Mutating a nanobody against a PAS fold-4 domain-containing protein

The target is a PAS fold-4 domain-containing protein from Spirochaetaceae: MDMSSDLQNEIVHVLQEENTIVFIMSHTGEYLSLLGGTNRALYSDGSVLIGKSYPDVLIKEKADYFQSLLEKVVRTEQALEIEYELSSSDFIEQMTEGPSSIQRFKGNLYPLEIDPADIQHKVVWVVHNITDKKNKPKRIPD

The starting binder is a nanobody (VHH), numbered sequentially along its chain: QVQLVESGGGLVQAEGSLRLSCLVSGDISNVYLMGWYRQAPGKQREFVARIILGILTDYADSVRGRFTISKDNSKKTLYLQMGSLQPEDTAVYYCRLRSNNAYWGQGTQVTVSS

Co-folded model of the target and the binder:
């Protein structure tokens, strides 16, 4: 399987289906920019995160975990794929609009190049909501 | 084997414009980052602009609003449209692609006269 061709097609397809959000993160866990994530059945309004960092937004355990993933990607200079869950209880402040139930996500983290002239390392964090794929409706009598 | 060939550099007066091209050959199916870097004499190579995952554009603060990165997948070409050029934009400009491997072109000289 050609992973890069499949990855490119997957990203384009998913963004068109509104179940993906892409963040550019600083290596210290600051939300720098975003694309997508406009479907409020799947995502809270991510634009409120810009300029904040994980400890400002997430409970300590989740903030520390996400920070550790960024540090790993920066240190190894290798892409990383993970799955994780988030619910309203993982956030420090009540989120406006967005899903109230536990959501499952696939995260693909891509290091932006570490360059001697670029003193701020950044990571692209692609988030794909996979709640429907993992929780495909079964017929009523499970 | 990926090969990158830059073109479009040259001498231009301040406030002028240039468009750089980077022709890509070889298997680029794993590429997630395409970009432009530059190196002025006596300085380290620096980031200019990049396209991430084929869709996200990112620019150095020094060129934001003046330069535009784009690509044409059918021509396998990455572009850098440079406007409002200043003498400090004088440098060798390099095309770069990143996958599991990193690739650089040979560079193209841009000289901006005052």
């Amino acid at each position: 399987m050609d992973m890069s061709s499949d990855l490119q097609n997957e990203i384009v397809h998913v963004l068109q289906e509104e179940n993906t959000i892409v963040f550019i993160m600083s290596h210290t866990g600051e939300y720098l920019s975003l694309l997508g994530g406009t479907n409020r059945a799947l995502y809270s309004d991510g634009s409120v995160l810009i300029g904040k960092s994980y400890p400002d937004v997430l409970i300590k355990e989740k903030a520390d975990y996400f920070q550790s993933l960024l540090e790993k990607v920066v240190r190894t200079e290798q892409a990383l794929e993970i799955e994780y869950e988030l619910s309203s209880s993982d956030f420090i402040e009540q989120m406006t609009e967005g899903p109230s139930s536990i959501q499952r996500f696939k995260g693909n983290l891509y290091p932006l190049e570490i360059d001697p002239a670029d003193i701020q390392h950044k990571v692209v964090w692609v988030v794909h909501n996979i709640t429907d794929k993992k929780n495909k409706p079964k017929r009523i009598p499970d | 084997q990926v090969q990158l060939v830059e073109s479009g550099g040259g001498l231009v007066q301040a406030e002028g414009s240039l468009r750089l091209s980077c022709l890509v050959s070889g298997d680029i199916s794993n590429v997630y980052l395409m970009g432009w870097y530059r190196q002025a004499p006596g300085k380290q190579r620096e980031f200019v602009a990049r396209i991430i995952l084929g869709i996200l554009t990112d620019y150095a603060d020094s060129v934001r609003g003046r330069f535009t990165i784009s690509k044409d997948n059918s021509k396998k070409t990455l572009y850098l449209q440079m406007g409002s050029l200043q003498p400090e934009d004088t440098a060798v400009y390099y095309c770069r692609l990143r996958s599991n491997n990193a690739y650089w072109g040979q560079g193209t000289q841009v000289t901006v006269s005052s």

All structures and binding changes here are computed predictions, not laboratory measurements.

1. If S29G is applied to the binder's CDR1, predicted binding goes down. Neither the starting design nor this candidate docks reliably, so contacts cannot explain the drop. The starting design remains the parent sequence.

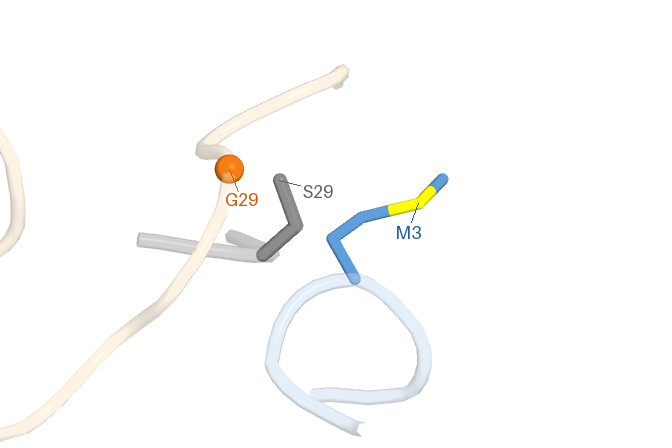
S29G near target Met3, with the old binder overlaid on the new pose, the old side chain in gray, the new residue in orange and the target in blue. Only one of the repeated predictions is pictured each time, with dashes for its possible hydrogen bonds; the description keeps to bonds found in a majority of the models.

2. Here S29H is examined, and it diminishes predicted binding. An imidazole ring at this position settles the pose no better than glycine does, leaving no contacts to interpret. Ser29 stays.

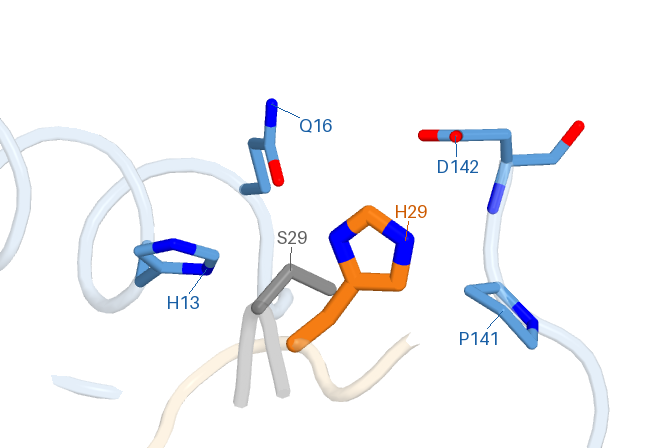
S29H near target His13, Gln16, Pro141 and Asp142, with the old binder overlaid on the new pose.

3. The computed effect of D58Y on binding is negative. The mutation trades a small acid in CDR2 for a bulky aromatic, but the binder's placement is uncertain with either, so the cause is unknown. Asp58 stays.

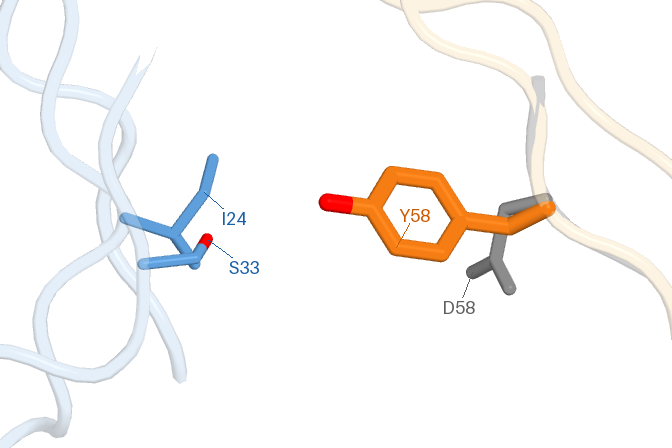
D58Y near target Ile24 and Ser33, with the old binder overlaid on the new pose.

4. Carrying Y32W, the binder is predicted to attach to the target more firmly. A well-defined pose appears, in which Trp32 of CDR1 rests against target Ala79, Tyr110 and Pro111 and hydrogen-bonds to the Pro111 backbone. The indole is broader than tyrosine's ring and has an NH donor, so it probably anchors the binder by covering this nonpolar patch while reaching a backbone carbonyl. This candidate becomes the parent sequence.

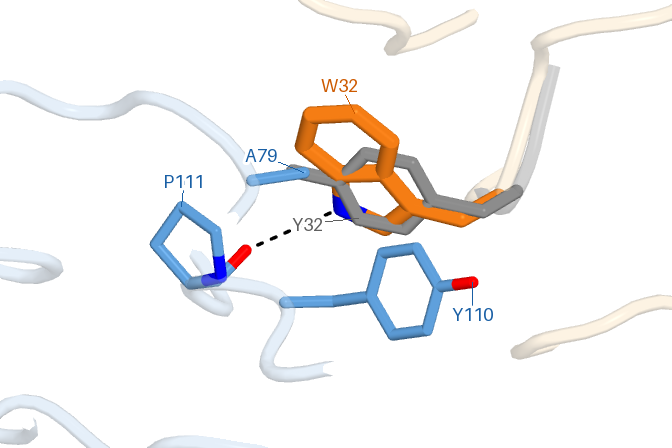
Y32W with target Ala79, Tyr110 and Pro111, with the old binder overlaid on the new pose.

5. As far as predicted binding goes, R98K is about neutral. Lysine keeps this CDR3 position's hydrogen bond to the backbone of target Glu77 and adds packing against Glu77 and Ile114. The pose shifts: binder Asn73 meets target Met1, and binder Arg96 moves from target Glu113 to Ile114. Binder Tyr37 and Leu56 lose their contacts with target Glu113 and Leu35, respectively. Gains and losses appear to cancel, and the parent sequence is unchanged.

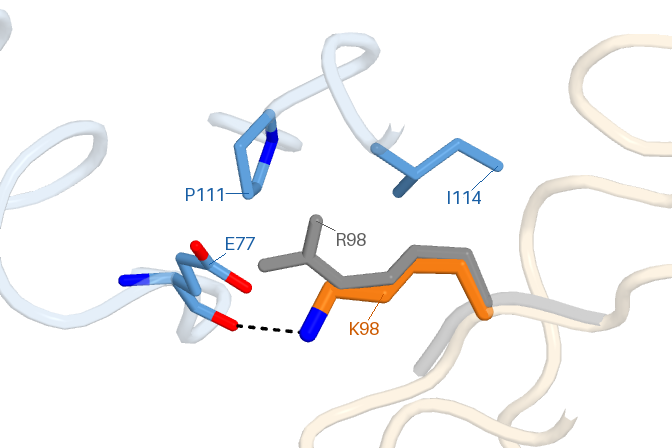
R98K with target Glu77, Pro111 and Ile114, with the old binder overlaid on the new pose.

6. If L53A is applied, binding is expected to go down. Leu53 in CDR2 lies against target Tyr110, whereas alanine makes no lasting contact. The pose shifts, and binder Trp32 loses its hydrogen bond to target Pro111. The longer hydrophobic side chain seems to brace the binder so that Trp32 sits properly. Leu53 stays.

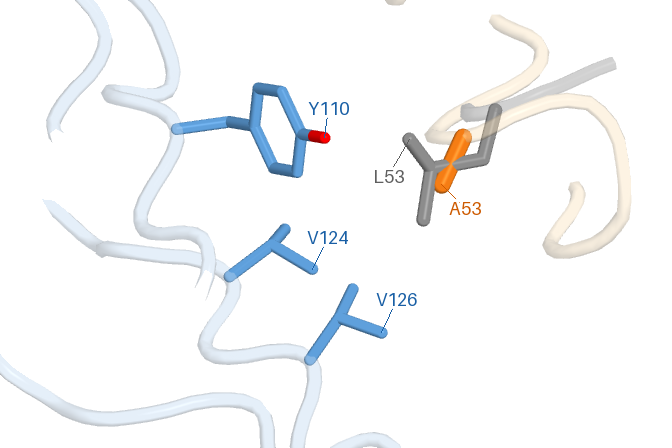
L53A with target Tyr110, Val124 and Val126.

7. Here L33E is examined, and it enhances modelled binding. Leu33 in CDR1 only grazes target Leu112 and Glu113, while Glu33 packs against Leu112 and hydrogen-bonds to the Glu113 backbone. An acid beside another acid may look unpromising, but its carboxylate probably pairs with a backbone NH. Binder Val24 and Met34 also gain contact with target Met3, and binder Phe47 with target Asp115, although binder Tyr37 loses its hydrogen bond to Glu113. The mutation joins the parent sequence.

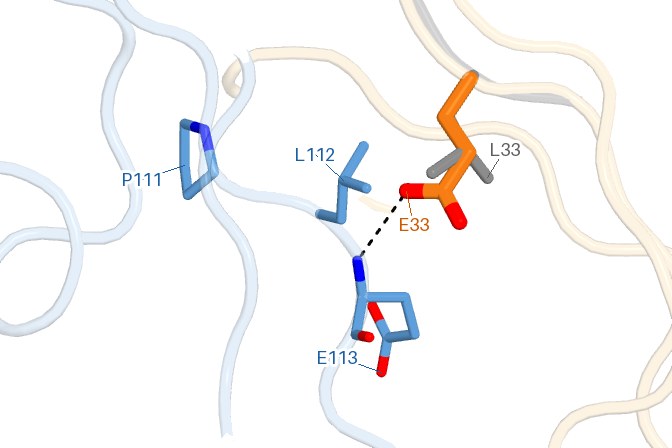
L33E with target Pro111, Leu112 and Glu113, with the old binder overlaid on the new pose.

8. The predicted effect of E33K on binding is strongly negative. Glu33 holds target Leu112 and the Glu113 backbone, but with lysine the binder has no reliable placement. Lysine's ammonium group cannot accept a hydrogen bond, which may matter more than any attraction to the nearby target acid. Glu33 stays.

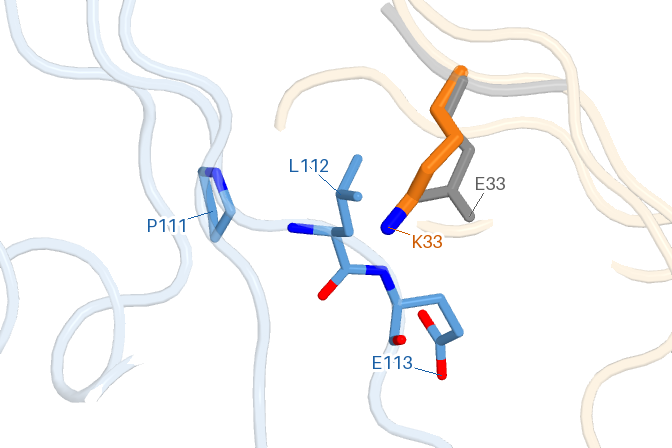
E33K overlaid on the parent's pose, with target Pro111, Leu112 and Glu113.

9. Carrying L56I, the binder is expected to hold the target more firmly. Both isomers at this CDR2 position touch target Leu35, and the new contact is between binder Leu53 and target Val22. Isoleucine branches closer to the backbone, which may seat the loop more snugly on these hydrophobic strand residues. The mutation is carried forward.

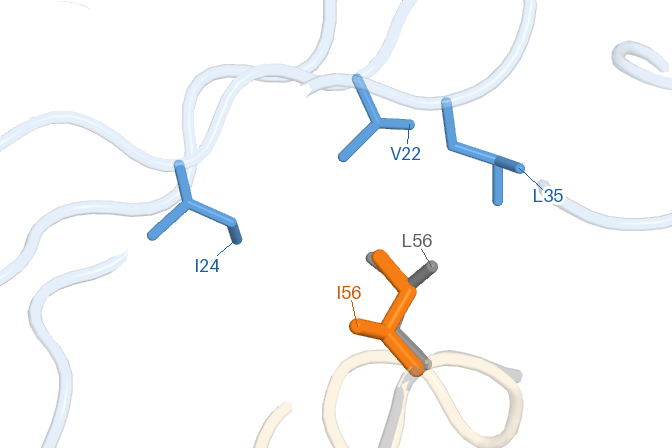
L56I with target Val22, Ile24 and Leu35.

10. For predicted binding to the target, R98Y is highly detrimental. In the current parent sequence, Arg98 hydrogen-bonds to the backbone of target Glu77 and forms a salt bridge with target Glu113. Tyrosine finds no stable partner, and the binder adopts a different pose. A position between two acids probably needs a flexible, positive side chain. Arg98 is kept.

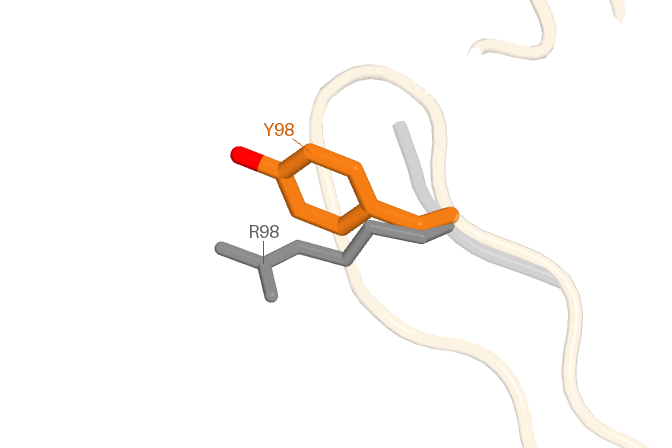
R98Y with the old binder overlaid on the new pose and no target residue near enough to draw.

11. If W32K is applied, computed binding falls sharply. Trp32 covers target Ala79, Tyr110 and Pro111, whereas the lysine candidate has no dependable pose. Lysine can donate hydrogen bonds but lacks a flat ring surface, which supports the idea that the indole's shape anchors the interface. Trp32 stays.

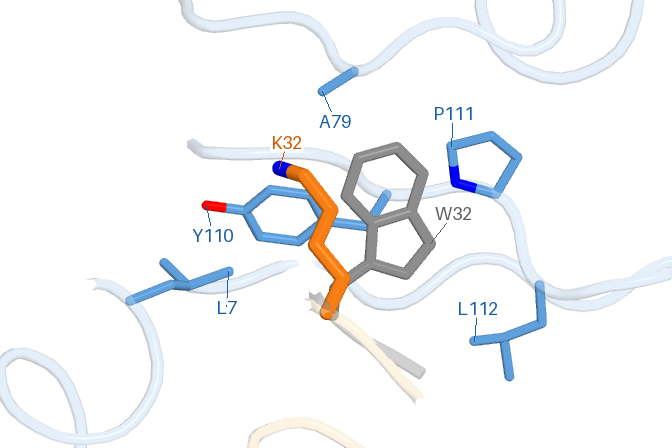
W32K overlaid on the parent's pose, with target Leu7, Ala79, Tyr110, Pro111 and Leu112.

12. Here R96H and R98K are examined together, and the pair enhances predicted binding. In the parent sequence, both CDR3 arginines form salt bridges with target Glu113. His96 instead hydrogen-bonds to it and packs against it, while Lys98 forms salt bridges with both Glu113 and Glu77, giving up the bond to the Glu77 backbone. Binder Lys71 also gains contact with target Met3. Charge may now be better shared between the two acids. R98K alone is about neutral in an earlier parent, but neither mutation is isolated in this one, so the credit belongs to the pair. Both are carried forward.

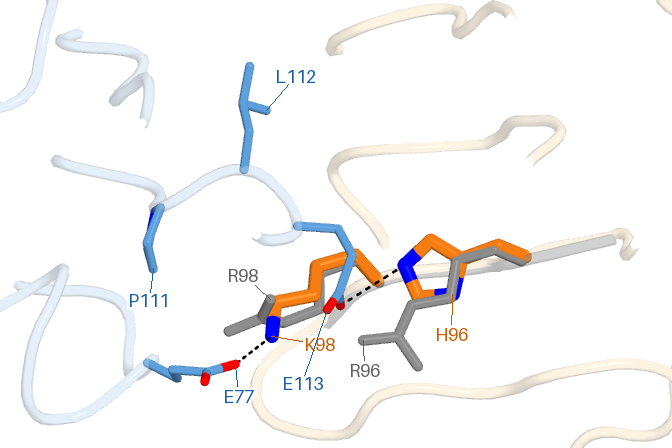
R96H and R98K with target Glu77, Pro111, Leu112 and Glu113.

13. The modelled effect of A102P on binding is roughly neutral. Ala102 in CDR3 only brushes target Glu113, and proline makes no persistent contact, so there seems to be little to lose. The parent sequence keeps Ala102.

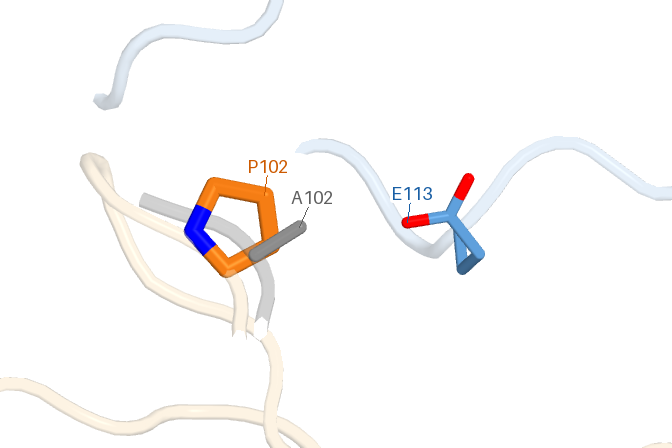
A102P with target Glu113.

14. Carrying N101D, the binder is predicted to attach about as firmly as before. Neither residue at this CDR3 position engages the target steadily, so the added negative charge presumably has little to act on. Asn101 stays.

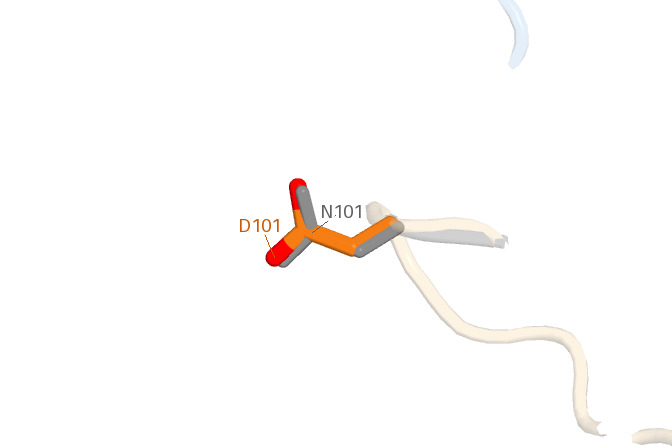
N101D, with no target residue near enough to draw.

15. As far as computed binding goes, E33L is very detrimental. The restored leucine packs against target Leu112 and Glu113, but the hydrogen bond to the Glu113 backbone is gone. Two salt bridges also disappear, from binder Asp58 to target Lys122 and from binder Lys98 to target Glu113. New hydrogen bonds from Lys98 to the target's Glu77 backbone and from binder Asn100 to target Gln78 evidently do not compensate. Glu33 probably helps align the wider interface, and it stays.

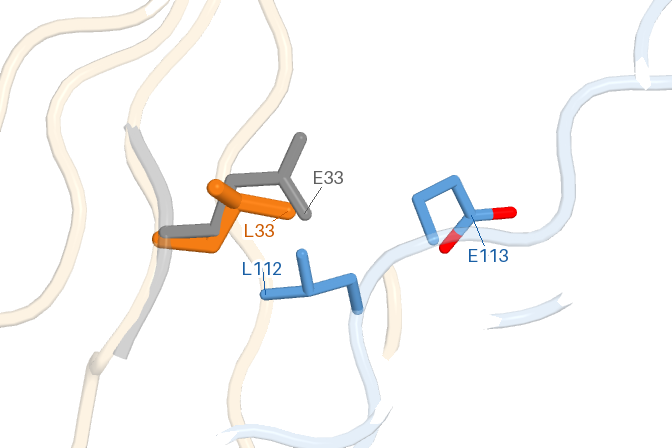
E33L with target Leu112 and Glu113, with the old binder overlaid on the new pose.

16. If I28L is applied, predicted binding stays about flat. Either isomer at this CDR1 position lies against target Met3, although binder Lys76 loses its own contact with that residue. The target's N-terminal loop seems undemanding about side-chain shape. Ile28 stays.

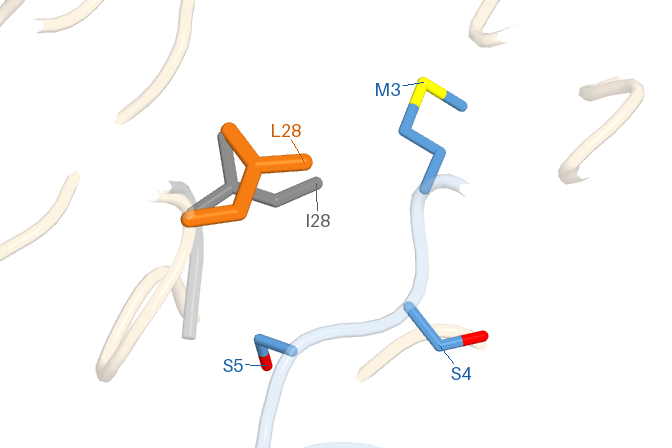
I28L with target Met3, Ser4 and Ser5.

17. Here I28L and I55Q are examined together, and modelled binding is essentially unaffected. Leu28 touches target Ser4 in place of Met3. In CDR2, Ile55 packs against target Leu35, whereas Gln55 only skims target Ile11, Val12 and Leu15. Binder Val24 and Lys71 lose contact with target Met3, and binder Ser29 with target Asp6. The contacts do not explain why these losses cost so little, though they may simply be peripheral. Neither mutation is kept.

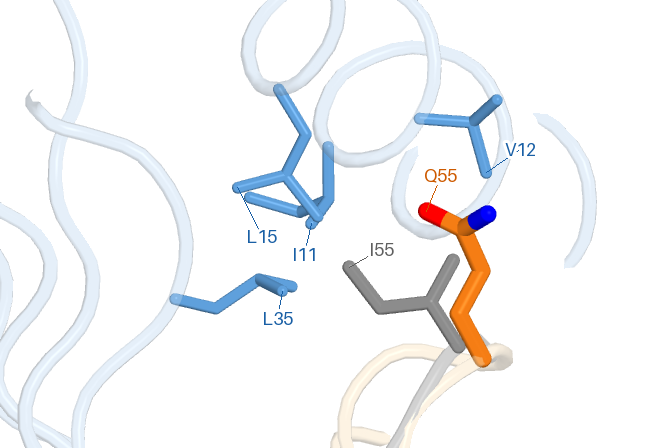
I55Q with target Ile11, Val12, Leu15 and Leu35.

The best design carries Y32W, L33E, L56I, R96H and R98K. It has a confidently modelled interface and is predicted to bind far better than the starting design.

Final sequence: QVQLVESGGGLVQAEGSLRLSCLVSGDISNVWEMGWYRQAPGKQREFVARIILGIITDYADSVRGRFTISKDNSKKTLYLQMGSLQPEDTAVYYCHLKSNNAYWGQGTQVTVSS

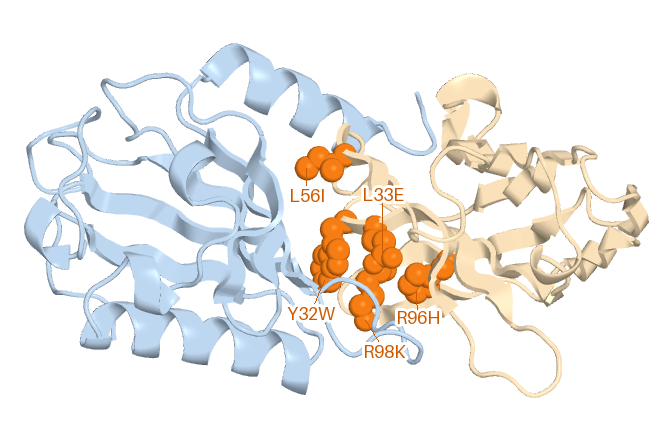
The final complex, with the target in pale blue, the binder in pale orange and the side chains that differ from the start as orange spheres.

The predictions favor a binder centered on the target stretch from Tyr110 to Glu113, engaging both its side chains and its backbone. In CDR1, that means tryptophan at position 32 to cover target Ala79, Tyr110 and Pro111, and glutamate at 33 to hydrogen-bond to the Glu113 backbone. In CDR2, they favor branched hydrophobic residues, with Leu53 against target Val22, Tyr110 and Val124, and Ile56 against target Leu35. Binder Asp58 adds a salt bridge to target Lys122. In CDR3, they favor His96 together with a positive Lys98, facing the acidic patch of target Glu77 and Glu113.

The predictions argue most strongly against lysine at binder position 32, lysine or leucine at 33, and tyrosine at 98, and they also disfavor shortening Leu53 to alanine. Glycine or histidine at 29 and tyrosine at 58 fare worse too, though only tested without a reliable pose. The mutations tried at 28, 55, 101 and 102 are tolerated but bring no predicted gain.